Engineer: The target is a nitroreductase domain-containing protein from Jeotgalibaca: MEFEKVLIQNHPCERFMDVKLTNAQIESVVKAGQSAPILDDLRENFHIAVIRSERALHLLRDSKKEIPEDLVEEMTAGGPVYFIVSVKDHKLAKESIYLYAGIIMGNMQLQATSIFLGYNFASEQKKVELIDTLELKEKLGIPAEFEPVQILKVGYTEEDIKNRKISHGEVFTKIIS

The starting antibody Fv, with heavy (HC) and light (LC) chains each numbered sequentially, is: VH: QVQLVQSGAEVKKPGSSVKVSCKASGGNINDFVISWVRQAPGQGLEWMGWIIPFLDNSNYAQKFQGRVIITADESSNTAYMELNSLKSEDTAVYYCAKNDITISQGGGRLSITPVDIWGQGTMVTVSS VL: DIVLTQTPLSLPVSLGDQASISCRSSQSLLYSNGNTYFHWYLQKPGQSPKLLIYKVSNRASGVPDRFSGSGSGTDFTLKISRVEAEDLGVYFCSQRFNSLRLTFGAGTKLELK

Predicted starting complex, target first:
């Protein structure tokens, strides 16, 4: 897909199919996140964990966490993959850490769109809080000092590819010539 | 015209396995989702699982997970359903059925038709 | 899981009667693309199921216009304006909303009084 089309067709999906992503599709999204232009001395402050939805459900149940029923239903179907971005705080670069996390997530969602996959942010704080335990972080390979900040869900969908309705000019802009 | 022709009836003992075939003609199995559905005598329809041969991708109903294996052979244009550890409760007519699937270039967007063609059914009887 | 509840389970009729079969879903089947992946199948005695109505109201090829489907969201209805002998059998509603997994109603047996 052409890059300009990716920007306007970058629309979150509500519905996902229970068709499994290939390893190549997953790696493509991971590589997009890894390509973020992070300063060399900050690269160790980020972690990307990748897990299939049905496997994540099994890990949550093994941790004896109570899981909302609507979330259980969504995850039981399987198919989609979760990409979990976590950060380690840095005393001198705290704000930069979150800015780079945003770039990592942005690259991954744009890559998913460019290869015609559906995505949505699993942005409910409840989902982030569910995985922010020592037990679950260990199972996901997330070091204890890292905190999950965002989850990207990627999968097959039957939703149509649509141009976003973008309200240009709502981001205040002054061009100085 | 697409047709699905299934293998013949089978009589099995408890604890054994059965493998039912579903041969497509008039179409390519790589353009299909093949679903397996069974019907016990006098009962309704029960979904068992599906396969998308083009993607080598399959999914099973929880009830059958660990006992059912659904495969496809592209060269013979044939799908298969194998059910292991048979019990008397598995006595049923087993159907294969298809719908069409279109996947966009890049592999991320699906267009899927309704299930429209069913095989003739295969009676599997499990008795001691 | 989405549950489909058909009513009635048995529908005795005389030939020429109007017949109506209902199917209720445990949740809305309206997909985000505007489609509703809800279908009706007819299984005649001794035969495999055959697609009758797809996406709520569309007749499959070769289906007579005495069959009509309607509904939205959670409530769906199949109507037969004048029952003929060839219409006897078991009618199943079906859906596949968030997955390729098929769900079926329990069936409605259309039979002669």
């Amino acid at each position: 897909m052409e890059f300009e089309k990716v920007l306007i067709q970058n629309h979150p999906c509500e519905r996902f199919m229970d068709v499994k992503l290939t390893n190549a599709q997953i790696e493509s999204v991971v590589k997009a996140g890894q390509s973020a232009p992070i300063l060399d001395d900050l690269r160790e402050n980020f972690h990307i964990a990748v897990i299939r939805s049905e496997r994540a459900l099994h890990l949550l149940r093994d941790s004896k966490k109570e899981i909302p029923e609507d979330l259980v239903e969504e995850m039981t179907a399987g198919g989609p993959v979760y990409f979990i971005v976590s950060v380690k705080d840095h005393k001198l670069a705290k704000e930069s850490i979150y800015l780079y996390a945003g770039i990592i997530m942005g690259n991954m969602q744009l890559q998913a769109t460019s290869i015609f996959l559906g995505y949505n942010f699993a942005s409910e704080q409840k989902k982030v809080e569910l995985i922010d335990t020592l037990e679950l972080k260990e199972k996901l390979g997330i070091p204890a000092e890292f905190e999950p900040v965002q989850i990207l869900k990627v999968g097959y969908t039957e939703e149509d590819i649509k141009n976003r309705k973008i309200s240009h000019g709502e981001v205040f802009t002054k061009i100085i010539s | 015209q697409v047709q699905l022709v299934q293998s013949g009836a089978e009589v099995k003992k408890p604890g054994s396995s059965v493998k039912v075939s579903c041969k497509a003609s008039g179409g390519n199995i790589n353009d299909f989702v093949i679903s397996w559905v069974r019907q016990a005598p006098g009962q309704g329809l029960e979904w068992m699982g599906w396969i998308i041969p083009f993607l080598d991708n399959s999914n099973y109903a929880q009830k059958f997970q660990g006992r059912v294996i659904i495969t496809a052979d592209e060269s013979s244009n044939t799908a298969y359903m194998e059910l292991n550890s048979l019990k008397s409760e598995d006595t049923a007519v087993y159907y294969c059925a298809k719908n069409d699937i279109t996947i966009s270039q890049g592999g991320g967007r699906l267009s899927i038709t309704p299930v429209d063609i069913w095989g003739q059914g295969t009676m599997v009887t499990v008795s001691s | 899981d989405i549950v489909l509840t058909q009513t009635p389970l048995s529908l005795p009729v005389s030939l020429g009667d109007q017949a109506s079969i209902s199917c209720r879903s445990s949740q809305s089947l309206l997909y985000s693309n505007g489609n509703t992946y809800f279908h009706w199948y007819l299984q005649k005695p001794g035969q495999s199921p055959k697609l009758l109505i797809y996406k709520v109201s569309n007749r499959a090829s070769g289906v007579p216009d005495r069959f009509s489907g309607s509904g939205s969201g959670t409530d769906f209805t199949l109507k037969i304006s004048r029952v003929e002998a060839e219409d006897l059998g078991v009618y199943f509603c079906s859906q596949r909303f968030n997955s390729l997994r098929l769900t079926f109603g329990a069936g409605t047996k259309l039979e002669l009084k």

Analyst: All the structures and binding effects we discuss are computed predictions rather than measurements.

Engineer: What does HC I52P + LC L100Q do?

Analyst: Predicted affinity falls sharply. Originally, HC I52 rests against target V19, while LC L100 touches target M17 and hydrogen-bonds through its backbone to target D18. The variant has no reliable pose, so lost hydrophobic contact is only a possible cause.

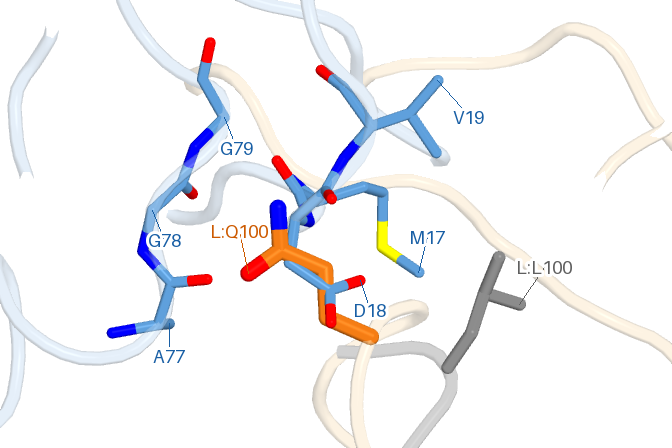
LC L100Q overlaid on the earlier pose near target M17, D18 and V19, with the old side chain gray, the new one orange and target residues blue. In every panel, a dashed line is a polar contact in that particular model; the text follows the consensus of the predictions, so the two can differ.

Engineer: How about HC G107R?

Analyst: It is predicted to bind far worse. This CDR-H3 glycine grazes target Q25, I115 and Y156, and with arginine the binder cannot be placed with confidence. The loop may need glycine's small size or backbone freedom.

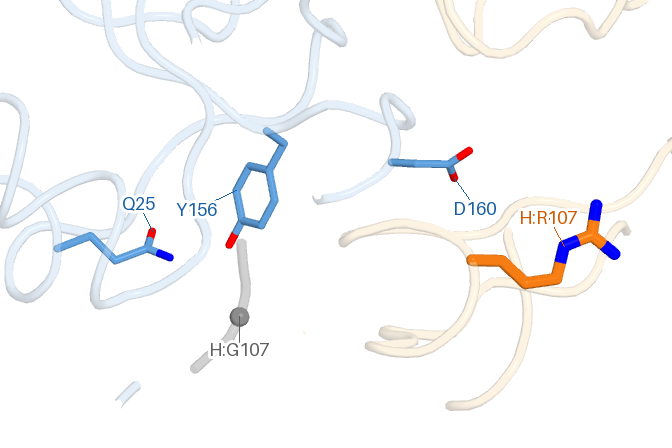
HC G107R overlaid on the earlier pose, with target Q25, Y156 and D160.

Engineer: And LC R96L+F97D?

Analyst: That scores far below the start. LC R96 forms a salt bridge with target E158, and LC F97 lies against target R15. The new contacts are uncertain, but removing a positive charge and adding a negative one plausibly suits this acidic target loop poorly.

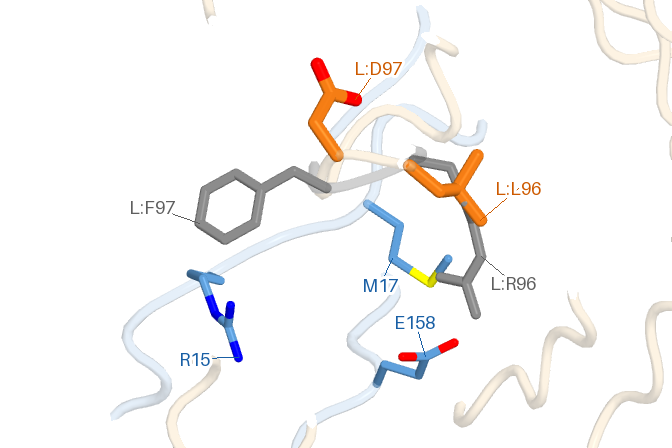
LC R96L+F97D with target R15, M17 and E158.

Engineer: What happens with LC F97Y?

Analyst: Predicted binding is essentially unchanged. Tyrosine keeps the ring against target R15 and adds a hydrogen bond to it, which may merely replace one with water. The starting Fv remains the working design.

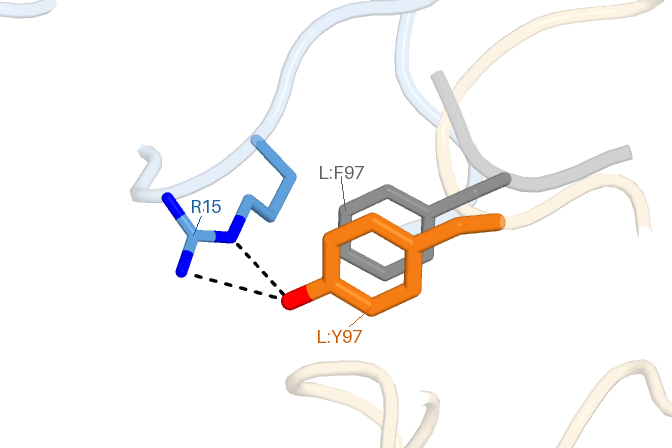
LC F97Y with target R15.

Engineer: What about HC L110I + LC N98R?

Analyst: The pair is expected to reduce affinity. At HC 110, isoleucine keeps leucine's contacts with target M17 and Y156 and the backbone bond to T157, but misses V19. LC N98 skims target R15 through D18, whereas arginine puts a like charge near R15. Poorer packing or repulsion could be responsible.

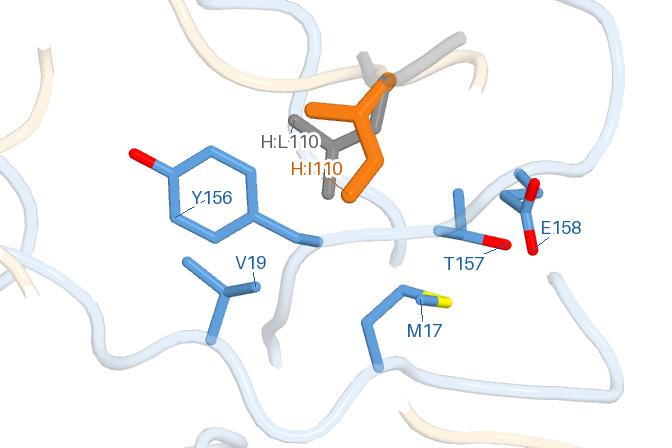
HC L110I with target M17, V19, Y156 and T157.

Engineer: How does HC R109Y + LC R96L fare?

Analyst: Predicted binding is greatly reduced. HC R109 hydrogen-bonds to the backbone of target F116 and E159 and lies along T157 and I161, while LC R96 pairs with target E158. No dependable pose emerges without them. Losing two positive charges beside an acidic loop may explain it.

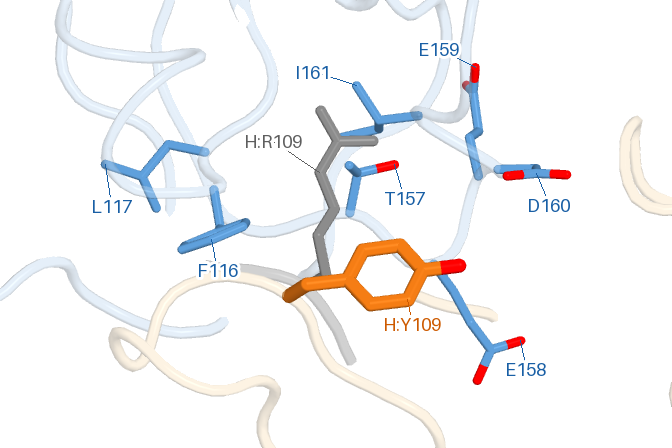
HC R109Y with target F116, T157, E159 and I161.

Engineer: And HC N57A + LC N33D?

Analyst: It scores below the working design, and its placement is uncertain. HC N57 touches target K20 and bonds to its backbone, a bond alanine's side chain cannot make. LC N33 brushes target E158, which might repel an aspartate.

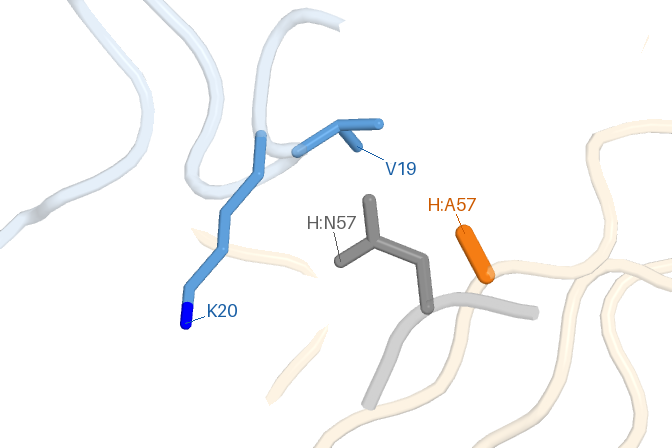
HC N57A with target V19 and K20.

Engineer: What does HC F54R do?

Analyst: Predicted affinity rises, and this becomes the working design. Neither residue at this CDR-H2 position makes steady contact with the target. Nearby, HC N57 gains a contact with target V19 as HC I52 loses one, but the contacts don't explain the gain.

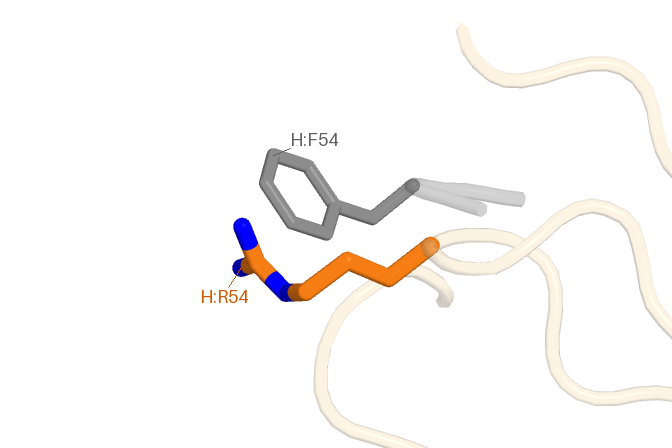
HC F54R, with no target residue close enough to draw.

Engineer: On that background, what about HC W50H+S58Y?

Analyst: Predicted affinity falls. HC W50 covers target D18 and V19, while the smaller histidine hardly reaches D18. HC 58 keeps its backbone bond to target K20. HC N59 gains contact with target G78, but hydrogen bonds to target D18 and E159 disappear. Losing the large ring is a plausible cause, though it isn't isolated.

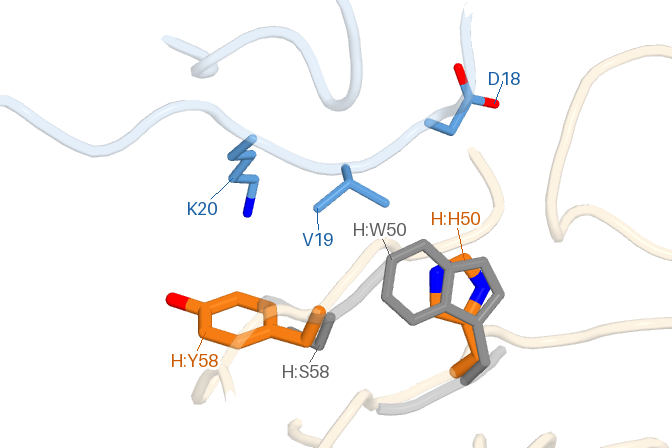
HC W50H+S58Y with target D18, V19 and K20.

Engineer: How about HC L55I + LC L100P?

Analyst: Predicted binding is improved, and both substitutions carry forward. HC 55 stays at the fringe of target V19. At LC 100, leucine's contact with target M17 and backbone bond to D18 give way to a proline ring seated against D18 and V19. Elsewhere, HC L110 gains target V19 but loses its bond to T157, and HC I112 shifts its packing from target E158 to M17. A closer fit around target M17 to V19 may be the benefit.

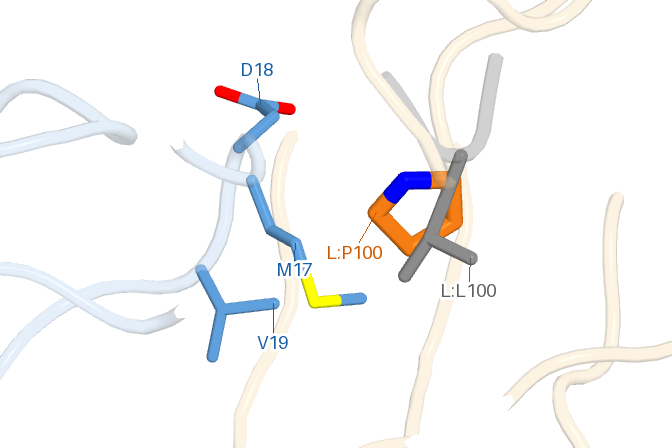
LC L100P with target M17, D18 and V19.

Engineer: What comes of HC S58T + LC P100L?

Analyst: That variant is predicted to bind worse. HC 58 retains its backbone bond to target K20. Leucine recovers target M17 and the bond to D18, but gives up proline's packing against D18 and V19. This supports proline at LC 100, although the threonine could contribute to the drop.

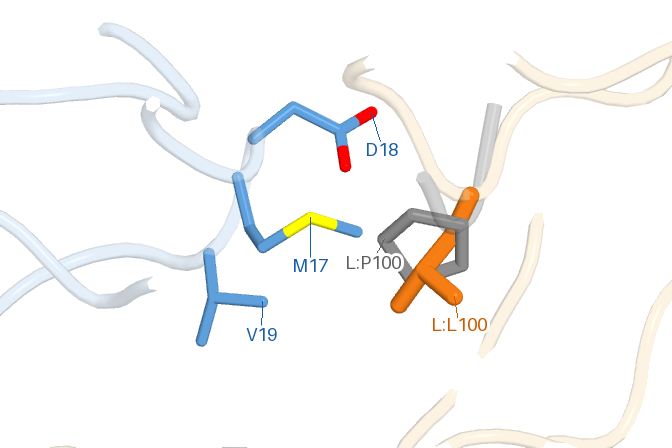
LC P100L with target M17, D18 and V19.

Engineer: And HC I112V + LC L30F?

Analyst: It scores about level with the working design, so neither is kept. At HC 112, valine preserves the backbone bond to target E158 and leans on that residue instead of M17. LC 30 has no lasting target contact either way.

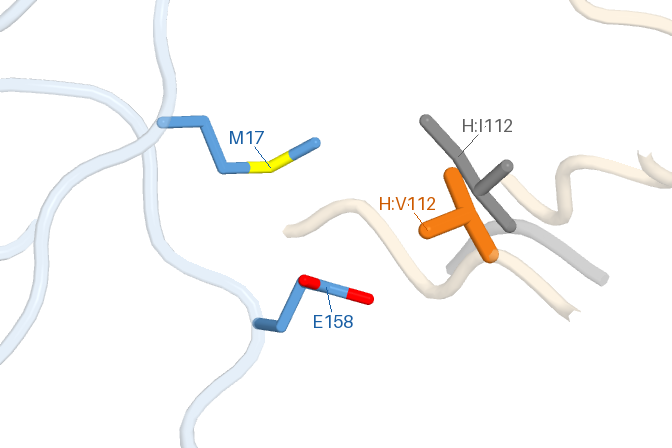
HC I112V with target M17 and E158.

Engineer: What about HC I55D+Q105E?

Analyst: Together they are expected to enhance affinity, and both join the working design. HC I55 only grazes target V19, whereas aspartate hydrogen-bonds to target Y156. HC Q105 lies against target F116 and I161, but glutamate has no steady partner. The pose also shifts: HC I52 meets target Y156, HC R54 meets target F116 and HC N57 meets target T22, while HC W50 leaves target D18. The gain could come from the new bond or from this broader reseating.

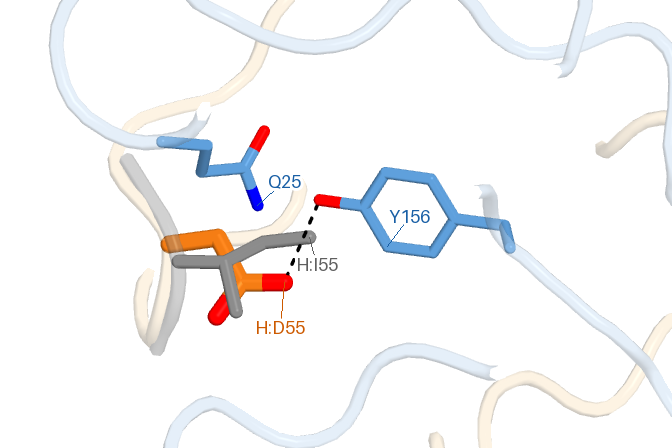
HC I55D with target Q25 and Y156, the old binder overlaid on the new pose.

Engineer: How does HC G106P+G107R do?

Analyst: Predicted binding is reduced. HC 106 goes from glancing contacts to a backbone bond with target Q9. Arginine at HC 107 makes a salt bridge with target D160, but glycine's backbone bonds to D160 and I161 vanish. Other bonds to target Q9, T157 and E158 go too, although HC I112 and LC R96 regain target E158. The backbone pairing may be worth more than the added salt bridges.

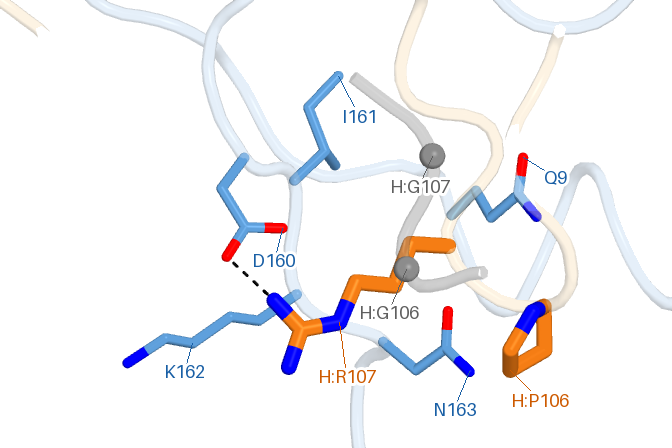
HC G106P+G107R with target Q9, D160 and I161.

Engineer: And HC I52P+G108P?

Analyst: Predicted affinity falls steeply. HC I52 sits against target Y156, and HC G108 skirts target E158 through I161. The variant has no trustworthy pose. Proline restricts the backbone and removes its amide hydrogen, so either loop could be distorted.

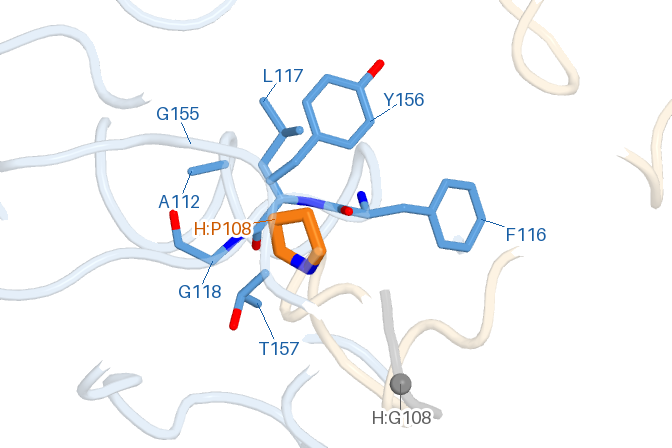
HC G108P overlaid on the earlier pose, with target F116, L117, Y156 and T157.

Engineer: What does HC R54F + LC N33H give?

Analyst: It scores far below the working design. Either residue at HC 54 contacts target F116. LC 33 trades its hydrogen bond to target E158 for bonding and packing with target R15, and HC G107 loses its bond to target D160. A looser hold on the acidic loop may matter, as may undoing the earlier gain from arginine.

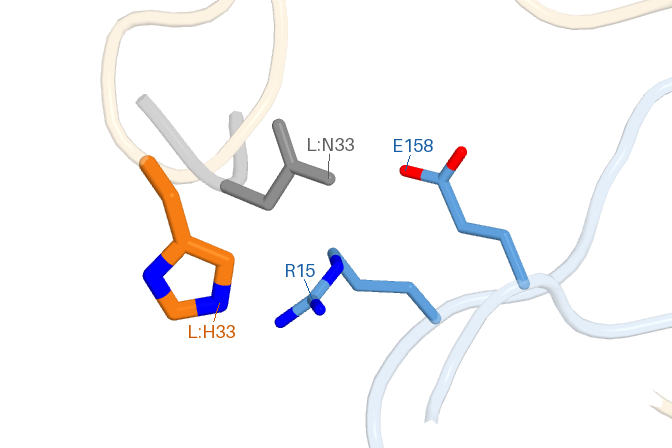
LC N33H with target R15 and E158.

Engineer: What about HC D55I+L110G?

Analyst: This is predicted to bind much worse, in a different pose. Isoleucine at HC 55 touches target Y156 without aspartate's hydrogen bond. Glycine at HC 110 keeps the backbone bond to target T157 but has no side chain to cover M17 and Y156. Either loss could be costly.

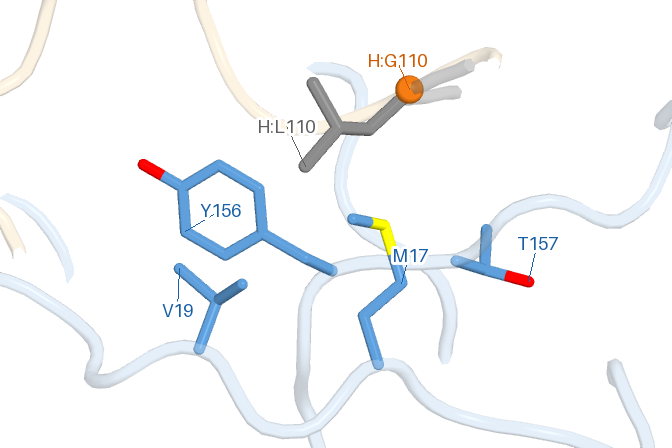
HC L110G with target M17, V19, Y156 and T157.

Engineer: Which design is best overall?

Analyst: The one carrying HC F54R+L55D+Q105E + LC L100P. It is predicted to bind far better than the start, with a confidently modelled interface: VH: QVQLVQSGAEVKKPGSSVKVSCKASGGNINDFVISWVRQAPGQGLEWMGWIIPRDDNSNYAQKFQGRVIITADESSNTAYMELNSLKSEDTAVYYCAKNDITISEGGGRLSITPVDIWGQGTMVTVSS VL: DIVLTQTPLSLPVSLGDQASISCRSSQSLLYSNGNTYFHWYLQKPGQSPKLLIYKVSNRASGVPDRFSGSGSGTDFTLKISRVEAEDLGVYFCSQRFNSPRLTFGAGTKLELK

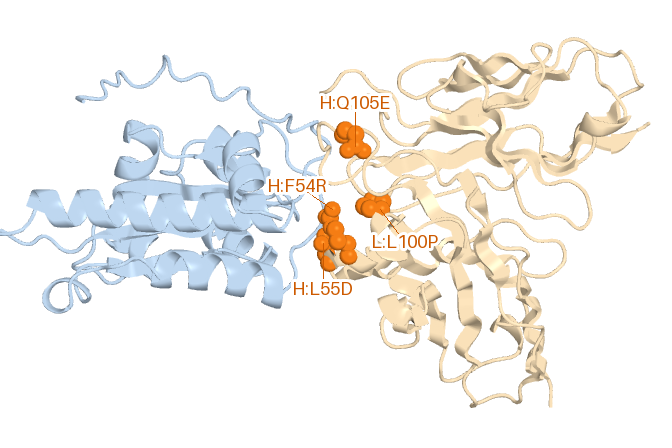
The whole final complex, with the target pale blue, the binder pale orange and side chains that differ from the start as orange spheres.

Engineer: So what does this target want from a binder?

Analyst: The predictions favor holding two target loop segments, M17 to T22 and Y156 to I161. In CDR-H3, HC G107 pairs its backbone with target I161, and HC L110 does so with target T157 while covering M17 and Y156. The long arginine at HC 109 lies across target F116, L117, T157 and I161 and bonds to Q9.

Around target M17 and V19, they favor nonpolar bulk from HC W50 and I112, with valine tolerated at the latter. Polar side chains supply hydrogen bonds: HC D55 and N57 to target Y156, and LC N33 and Y37 to target E158. Arginine at HC 54 is the only substitution shown to help on its own. HC D55, HC E105 and LC P100 each arrive with another change, so their shares are uncertain.

The predictions disfavor arginine at HC 107. Paired substitutions also caution against proline at HC 52, 106 or 108, smaller residues at HC 50 or 110, and removing arginines near the target's acidic loop. An extra hydrogen bond or salt bridge does not by itself ensure better predicted binding, particularly when backbone pairing is lost in exchange.